User: The target is a pyridoxamine 5'-phosphate oxidase family protein from Dehalogenimonas etheniformans.

Target sequence: MVLRTSKGVAAVRNIIINQLFAVLTTTNANQPHCNLIAFVITDNLKTIVFATIRNTQKYINLVQNPLVSLLIDNRTNQPSDISNASAVTVFGLASEVSDEKARYADQLIQRYPRLAEFIKQADTAIVTISISHYLLSDFHNTKRIKVK

Starting minibinder: SPNTNRIKKAIIKGLKVVKPLFKAAQKGDLKALAAYQKESDALAIAILRNRVKAEKKGDDALADWFSDMHDKLLDIMDSN

Modelled complex:
Amino acid sequence: MVLRTSKGVAAVRNIIINQLFAVLTTTNANQPHCNLIAFVITDNLKTIVFATIRNTQKYINLVQNPLVSLLIDNRTNQPSDISNASAVTVFGLASEVSDEKARYADQLIQRYPRLAEFIKQADTAIVTISISHYLLSDFHNTKRIKVK
Amino acid sequence: SPNTNRIKKAIIKGLKVVKPLFKAAQKGDLKALAAYQKESDALAIAILRNRVKAEKKGDDALADWFSDMHDKLLDIMDSN
């Protein structure tokens, strides 16, 4: 079921904006690869932006297969998580930015000032993820959320 | 445009190809499962790339059409 209500979108937004890092999943053929990324998301919830050095497994993978996902959750690693924690899985198409790289880099630097040197390096790629949909889940339920 | 119409036809044809592959995979056909995974990935990439192009042109109706086709692709797995 595709849920397009403002309630589902607000829940997705709330989890995403309150977490500093996401788990990025990329693939090399059948082999999944997971790693943490710093990221920003656009206000319309349609694009995620992150930075990576090109000589990394995540970059090699996303060039070969641009279908990626992210996991972002609000767990606190306390027993109350069983009742209270939710996760957002983001699905989308990854592309390296060639135009307006500086604008996206500035957005990342605004959120992560201590990463400015890393983000500005020539070997650092800026990658956008054009989001297709979300899964909003907790221990009991999973719902598909689509932002038009 | 004629190019847009050709792309739309290719995507509709792709959806018709992957649906029976998924159904065969559900019945245990491992070759169909592998084909479904490959063809559905290729189709998803094509749909989403064209959605990005439509968004960059400001063609919201076309971007919505591609978004709807991606929903149909996702719905194949939900239709059992």
């Amino acid at each position: 079921m595709v849920l397009r209500t403002s309630k589902g979108v607000a829940a997705v937004r709330n989890i995403i904006i309150n977490q500093l890092f996401a788990v990025l999943t990329t693939t090399n053929a059948n082999q999944p690869h997971c790693n943490l990324i710093a990221f920003v998301i656009t206000d319309n919830l349609k694009t995620i932006v992150f930075a990576t050095i090109r000589n990394t497994q995540k970059y090699i993978n996303l060039v070969q297969n641009p279908l990626v996902s992210l996991l972002i959750d609000n767990r606190t690693n306390q027993p109350s998580d069983i009742s209270n924690a939710s996760a957002v899985t983001v699905f989308g198409l990854a592309s390296e930015v060639s135009d307006e790289k500086a604008r996206y880099a500035d957005q990342l630097i605004q959120r992560y000032p201590r990463l400015a040197e890393f983000i500005k390096q020539a070997d650092t790629a800026i990658v956008t993820i054009s989001i297709s949909h979300y899964l909003l889940s907790d221990f009991h339920n999973t719902k598909r959320i689509k932002v038009k | 445009s004629p190019n847009t119409n050709r792309i739309k036809k290719a995507i509709i044809k792709g959806l018709k190809v992957v649906k029976p592959l998924f159904k065969a995979a559900q019945k245990g056909d491992l070759k169909a499962l592998a084909a479904y995974q490959k063809e559905s990935d290729a189709l998803a990439i094509a749909i989403l790339r064209n959605r990005v192009k439509a968004e960059k042109k400001g063609d919201d109706a076309l971007a919505d059409w591609f978004s709807d086709m991606h929903d149909k692709l996702l719905d194949i797995m939900d239709s059992n």

Expert: All structures and outcomes discussed here are computed predictions, unverified by experiment.

User: What happens with leucine in place of the binder's Gly14 and aspartate in place of His70?

Expert: Predicted affinity is lower, so the starting design remains the current lead. His70 only grazes the target, whereas Asp70 hydrogen-bonds to target Ser132 and forms a salt bridge with Lys146. However, binder Arg51 and Ser67 lose hydrogen bonds to target Ser130 and Lys146, respectively. Leu14 makes no lasting contact, and either mutation could be responsible.

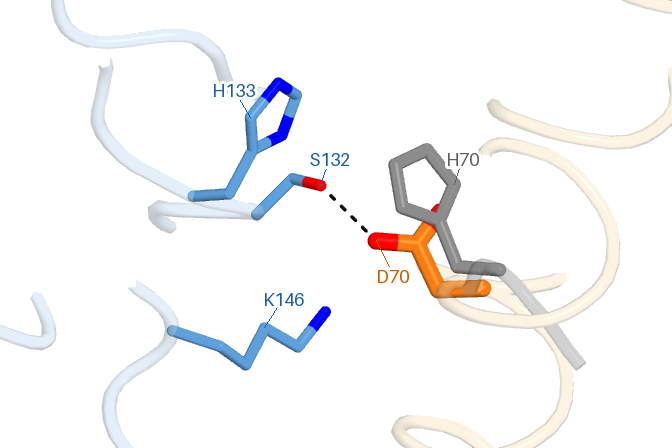
Aspartate in place of His70 near target Ser132, His133 and Lys146, with the old side chain gray, the new one orange and target residues blue. Dashes in these pictures mark polar contacts in a single prediction; the description keeps to bonds found in a majority of the models.

User: What about glutamate in place of Asp78?

Expert: Predicted affinity is about the same, and the lead stays. Either acid forms a salt bridge with target Arg144.

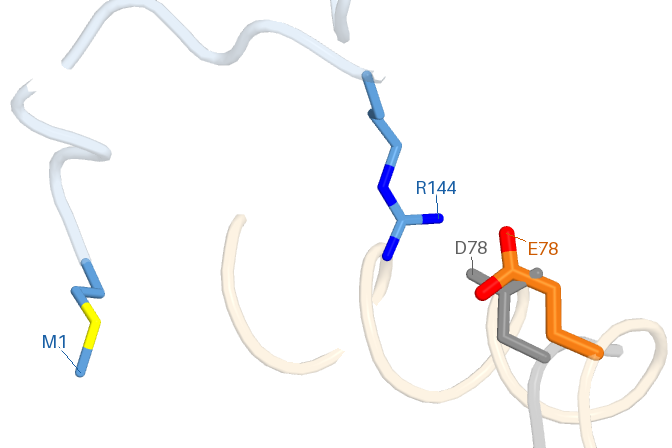
Glutamate in place of Asp78, with target Met1 and Arg144.

User: And phenylalanine in place of Ile45, leucine in place of Arg49, glutamate in place of Ser67 and glutamine in place of Asp71?

Expert: This design has far lower predicted affinity. In the lead, Ile45 and Arg49 rest against a hydrophobic patch around target Leu93, while Ser67 and Asp71 engage target Lys146. The variant cannot be placed reliably, so its contacts offer no explanation.

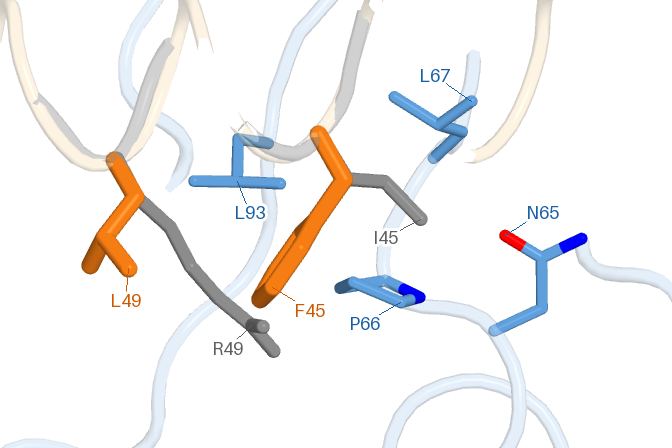
Phenylalanine in place of Ile45 and leucine in place of Arg49, overlaid on the lead's pose beside target Pro66, Leu67 and Leu93.

User: How does aspartate in place of Glu55 fare?

Expert: It leaves predicted affinity essentially unchanged and is not kept. Glu55 only brushes target Ser130, so the shorter acid has little to lose, although binder Ser67 also drops a hydrogen bond to target Lys146.

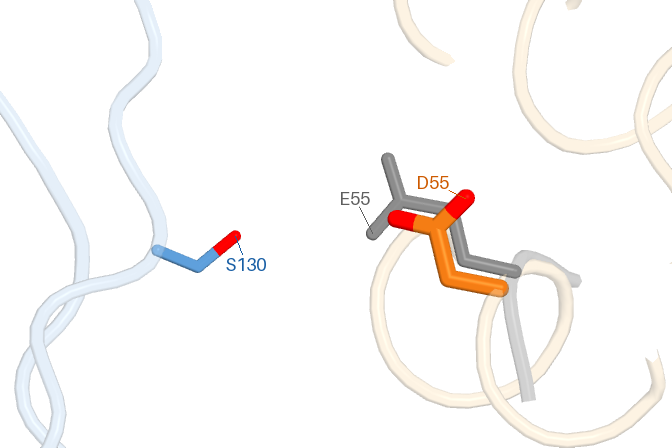
Aspartate in place of Glu55, with target Ser130.

User: What about leucine in place of Ala44 with alanine in place of Leu48?

Expert: Predicted affinity is much lower. Position 44 still meets target Leu67, but Ala48 reaches only target Leu93, where leucine also covers Ser132. Binder His70 gains contacts, while Arg51 loses its bond to target Ser130. Reduced packing at 48 is a plausible cause, though it is not isolated.

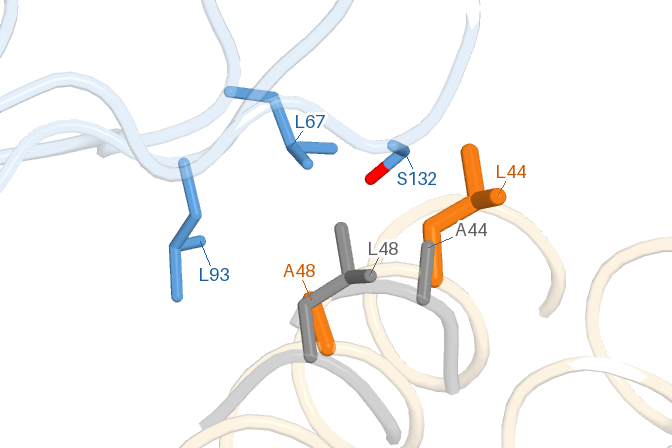
Alanine in place of Leu48 and leucine in place of Ala44, with target Leu67, Leu93 and Ser132.

User: And valine in place of Leu48, methionine in place of Arg49, asparagine in place of Val52 and glutamate in place of Asp78?

Expert: Together they give far lower predicted affinity. Val48 and Glu78 keep the old partners, but Met49 barely reaches target Leu93, which Arg49 lies against. A new hydrogen bond from Asn52 to target Ser130 and new salt bridges elsewhere do not compensate. Looser packing around target Leu93 may be the cost.

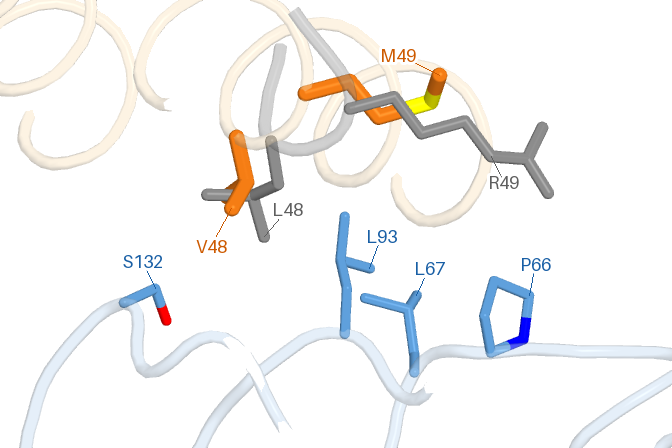
Valine in place of Leu48 and methionine in place of Arg49, with target Leu67, Leu93 and Ser132.

User: What comes of glutamine in place of Ala44 with aspartate in place of His70?

Expert: Predicted affinity is higher, and this becomes the current lead. Gln44 keeps the contact with target Leu67 and adds a hydrogen bond to Ser132, which alanine's methyl group cannot make. Binder Asp70 bonds to the same serine, apparently helping to outweigh the bonds lost between binder Ser67 and target Lys146.

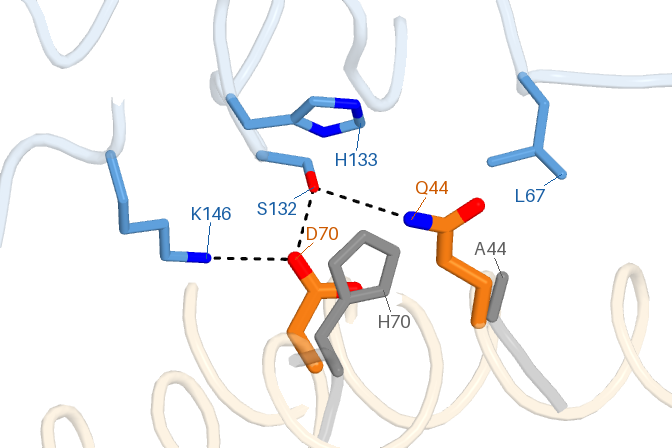
Glutamine in place of Ala44 and aspartate in place of His70, with target Leu67, Ser132 and Lys146.

User: What about valine in place of Ile11, lysine in place of Gln26, asparagine in place of Asp41 and alanine in place of Gln44?

Expert: Predicted affinity is lower than the lead's. Positions 11 and 26 make no steady contact, and 41 and 44 still touch target Leu67. Hydrogen bonds vanish between position 44 and target Ser132, and between binder Arg51 and target Ser130, which may explain the drop.

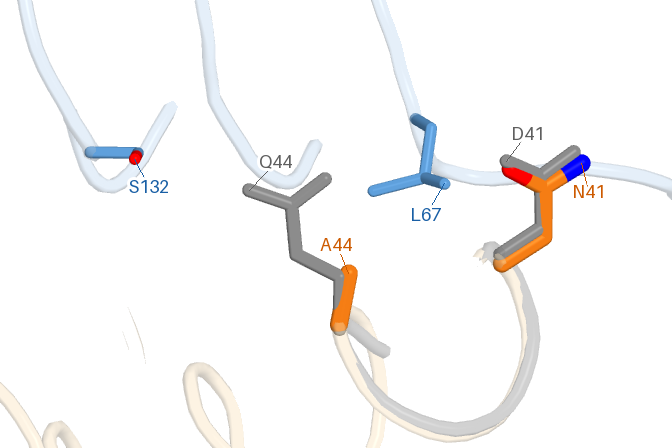
Alanine in place of Gln44 and asparagine in place of Asp41, with target Leu67 and Ser132.

User: And lysine in place of Arg51, tryptophan in place of Asp70, aspartate in place of Leu74 and glutamate in place of Asp78?

Expert: Predicted affinity is far lower, and the binder shifts. Lys51 lacks arginine's bonds to target Ser130 and Ile131, and neither Trp70 nor binder Gln44 bonds to target Ser132. Asp74 joins Glu78 in pairing with target Arg144 but leaves His133. Losing hold of this strand probably outweighs the added salt bridge.

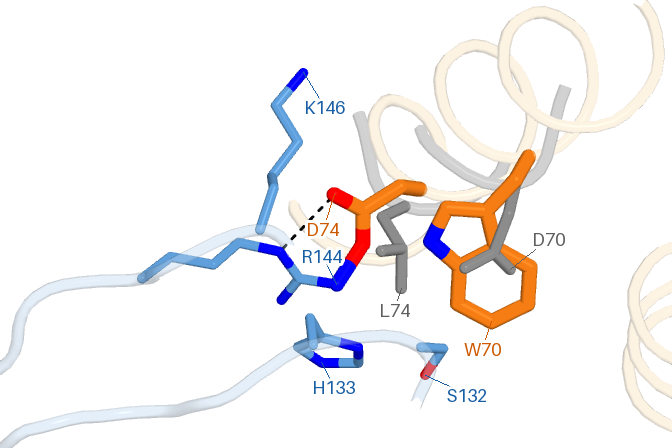
Aspartate in place of Leu74 and tryptophan in place of Asp70, with target Ser132, His133 and Arg144.

User: How about threonine in place of Arg51, tyrosine in place of Asp68, tryptophan in place of Asp71 and glutamate in place of Leu74?

Expert: The result is much lower predicted affinity, with a displaced binder. Trp71 moves from target Lys146 to Val2, Arg4 and Arg144, and binder Glu74 trades packing for polar bonds to target His133 and Arg144. Thr51 and Tyr68 lose contact altogether, and binder Gln44 and Asp78 lose bonds too. The new contacts seem poor substitutes.

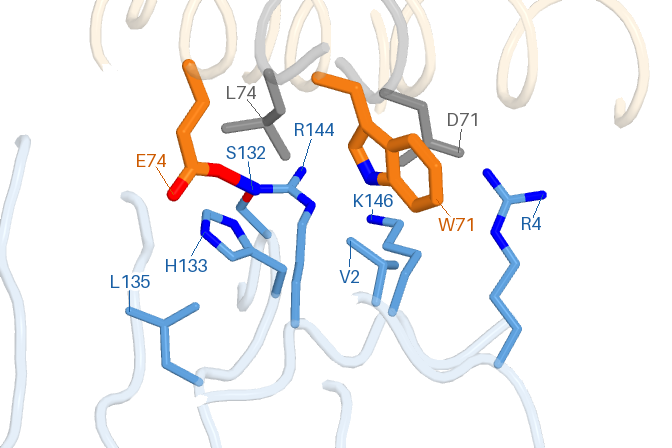
Glutamate in place of Leu74 and tryptophan in place of Asp71, with target Val2, Arg4, His133 and Arg144.

User: What does aspartate in place of Ser67 do?

Expert: It gives higher predicted affinity and joins the current lead. Ser67 has no stable partner at this point, whereas aspartate forms a salt bridge with target Lys146. As the only mutation, it earns the credit, most likely by placing negative charge beside a positive patch.

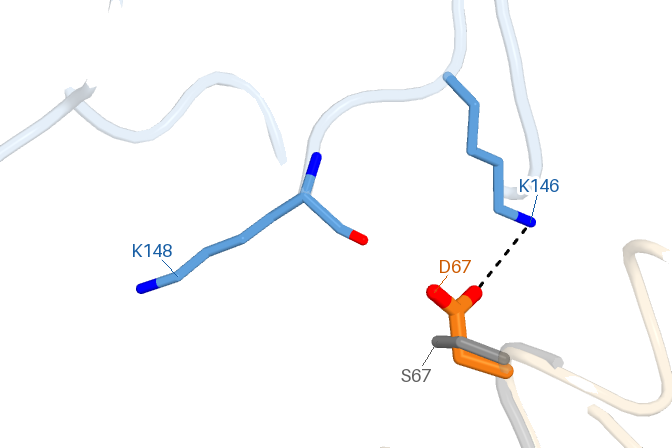
Aspartate in place of Ser67, with target Lys146 and Lys148.

User: And asparagine in place of Asp41, methionine in place of Leu48, isoleucine in place of Leu74 and glutamate in place of Asp78?

Expert: Predicted affinity hardly moves, so the lead stands. Asn41 trades target Leu67 for a hydrogen bond to Asn65. Binder Met48 keeps leucine's contacts and adds target Ser130, while Ile74 and Glu78 retain their partners. Binder Gln44 loses its bond to target Ser132, so gains and losses may cancel.

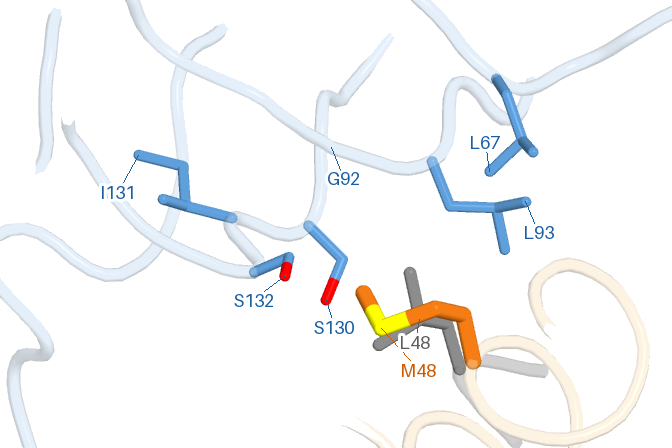
Methionine in place of Leu48, with target Leu93, Ser130 and Ser132.

User: What about arginine in place of Leu48, glutamate in place of Arg49, lysine in place of Leu74 and threonine in place of Asp78?

Expert: Predicted affinity is far lower, and no reliable pose emerges. Judging from the lead, the mutations put charge against hydrophobic target Leu93, bring a like charge toward target Arg144 and remove one of its acidic partners. Any of these could hurt.

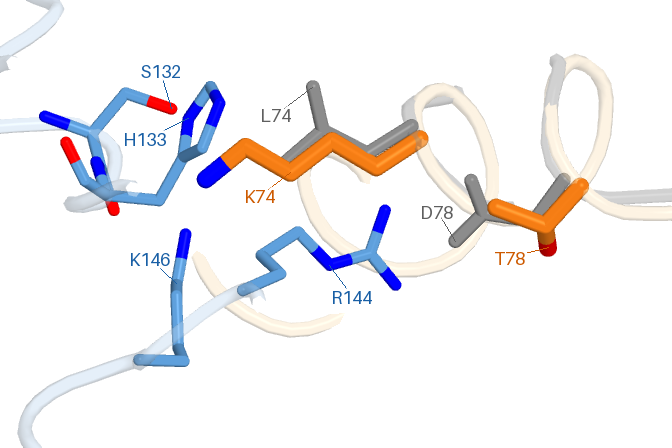
Lysine in place of Leu74 and threonine in place of Asp78, overlaid on the lead's pose beside target His133 and Arg144.

User: And alanine in place of Val17, isoleucine in place of Val52, and glutamate in place of both Asp70 and Asp75?

Expert: Here predicted affinity is much lower. Glu70 keeps aspartate's bonds and Ile52 settles against target Ser130, but Glu75 loses the salt bridge to target Arg144. Binder Arg49 also leaves target Leu93, and binder Arg51 stops bonding to target Ser130. These losses probably outweigh new bonds from binder Asp67. Ala17, outside the interface, might also loosen the fold.

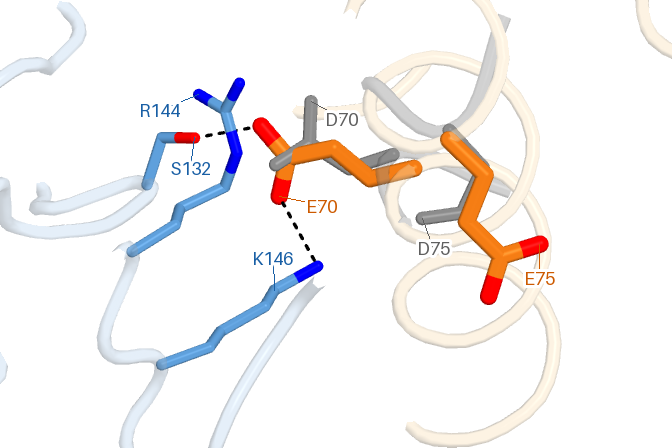
Glutamate in place of Asp70 and Asp75, with target Ser132, Arg144 and Lys146.

User: How about serine in place of Asp68 and glutamine in place of Asn80?

Expert: Predicted affinity is similar, and neither is kept. In this comparison, neither position holds the target steadily before or after.

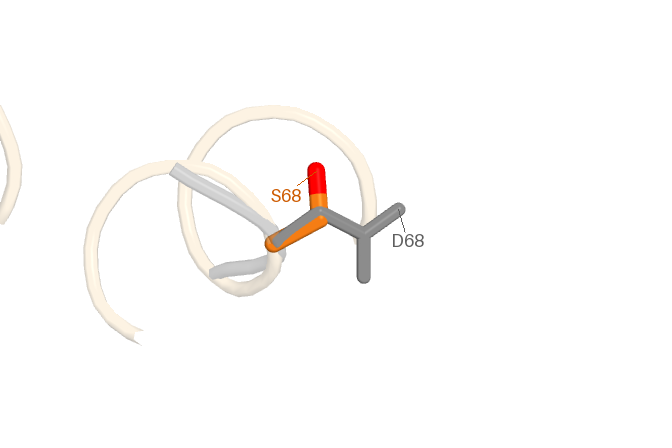
Serine in place of Asp68, with no target residue near enough to draw.

User: And lysine in place of Phe22, phenylalanine in place of Glu39, isoleucine in place of Leu74 and glutamate in place of Asp78?

Expert: Predicted affinity is higher, making this the current lead. Ile74 still lies against target His133 and Arg144, and Glu78 adds packing to its salt bridge with that arginine. Hydrogen bonds from binder Gln44 and the backbone at 74 are lost, and positions 22 and 39 make no lasting contact. The contacts do not clearly explain the gain, especially as Ile74 and Glu78 also appear together in a neutral design.

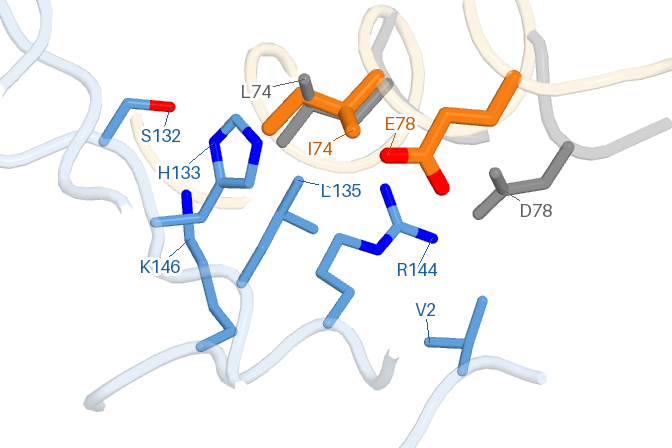
Isoleucine in place of Leu74 and glutamate in place of Asp78, with target His133, Leu135 and Arg144.

User: What does methionine in place of Arg51 do?

Expert: Predicted affinity comes out lower. Arg51 hydrogen-bonds to target Ser130 and the backbone of Ile131, while methionine only skims Ile131. Those bonds appear to be worth more than relief from the like charge of nearby target Lys146.

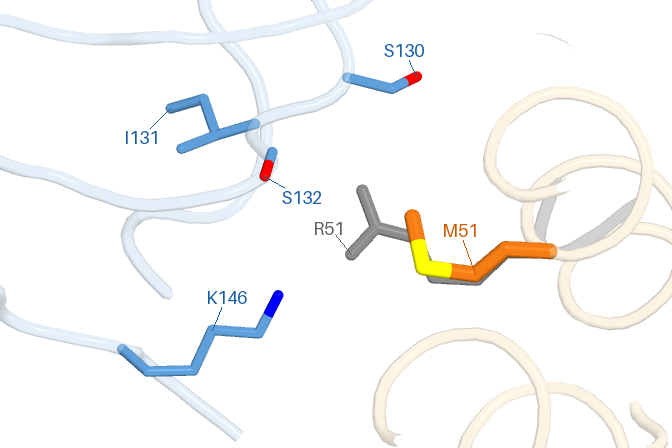
Methionine in place of Arg51, with target Ser130, Ile131 and Lys146.

User: And asparagine in place of Asp41, serine in place of Asp67, histidine in place of Asp70 and leucine in place of Ile74?

Expert: This design has lower predicted affinity, so the lead stays. Ser67 offers hydrogen bonds to target Lys146 instead of salt bridges to Lys146 and Lys148. Binder His70 gives up aspartate's bonds to target Ser132 and Lys146. Asn41 only grazes the target, while Leu74 packs much like isoleucine. The lost charge pairing is a likely cause.

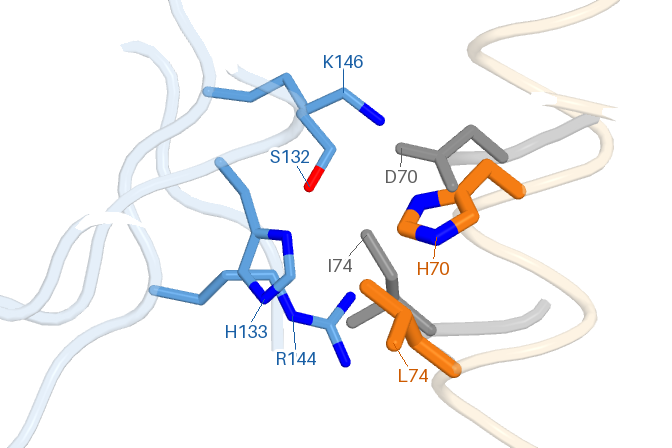
Leucine in place of Ile74 and histidine in place of Asp70, with target Ser132, His133, Arg144 and Lys146.

User: Which design is best overall?

Expert: It is the current lead, carrying Lys22, Phe39, Gln44, Asp67, Asp70, Ile74 and Glu78. Its predicted affinity is far higher than the starting design's, and its interface is modelled with confidence.

Final sequence: SPNTNRIKKAIIKGLKVVKPLKKAAQKGDLKALAAYQKFSDALQIAILRNRVKAEKKGDDALADWFDDMDDKLIDIMESN

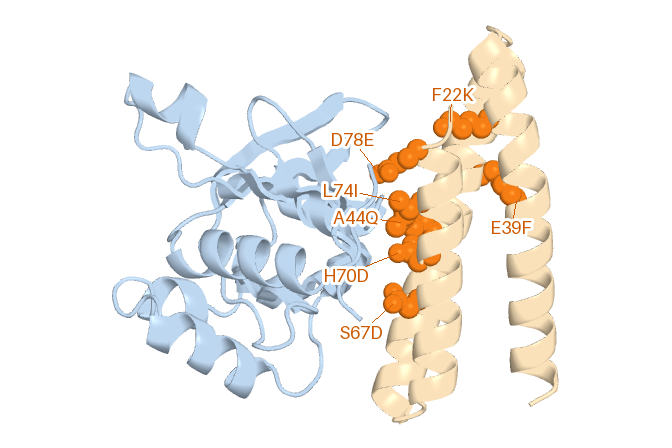
The final complex, with the target pale blue, the binder pale orange and side chains that differ from the start as orange spheres.

User: What does this target want from a binder?

Expert: The predictions favor two helices with different jobs. The binder's second helix covers target Pro66, Leu67 and Leu93 using Asp41, Gln44, Ile45, Leu48 and Arg49. Position 48 appears to need a sizeable hydrophobic side chain, leucine or methionine. Position 51 favors arginine, which hydrogen-bonds to target Ser130 and the Ile131 backbone.

On the third helix, the predictions favor acids facing the target's Arg4, Arg144, Lys146 and Lys148. Binder Asp67 has the clearest support, alongside aspartates at 70, 71 and 75 and either acid at 78, while Asp68 seems dispensable. Position 74 suits leucine or isoleucine against target His133 and Arg144.

The predictions argue against replacing binder Arg51. They also disfavor small or charged residues at 48, charge at 74, tryptophan at 70 or 71, and lengthening the acids at 70 and 75, although these warnings all come from designs with several mutations.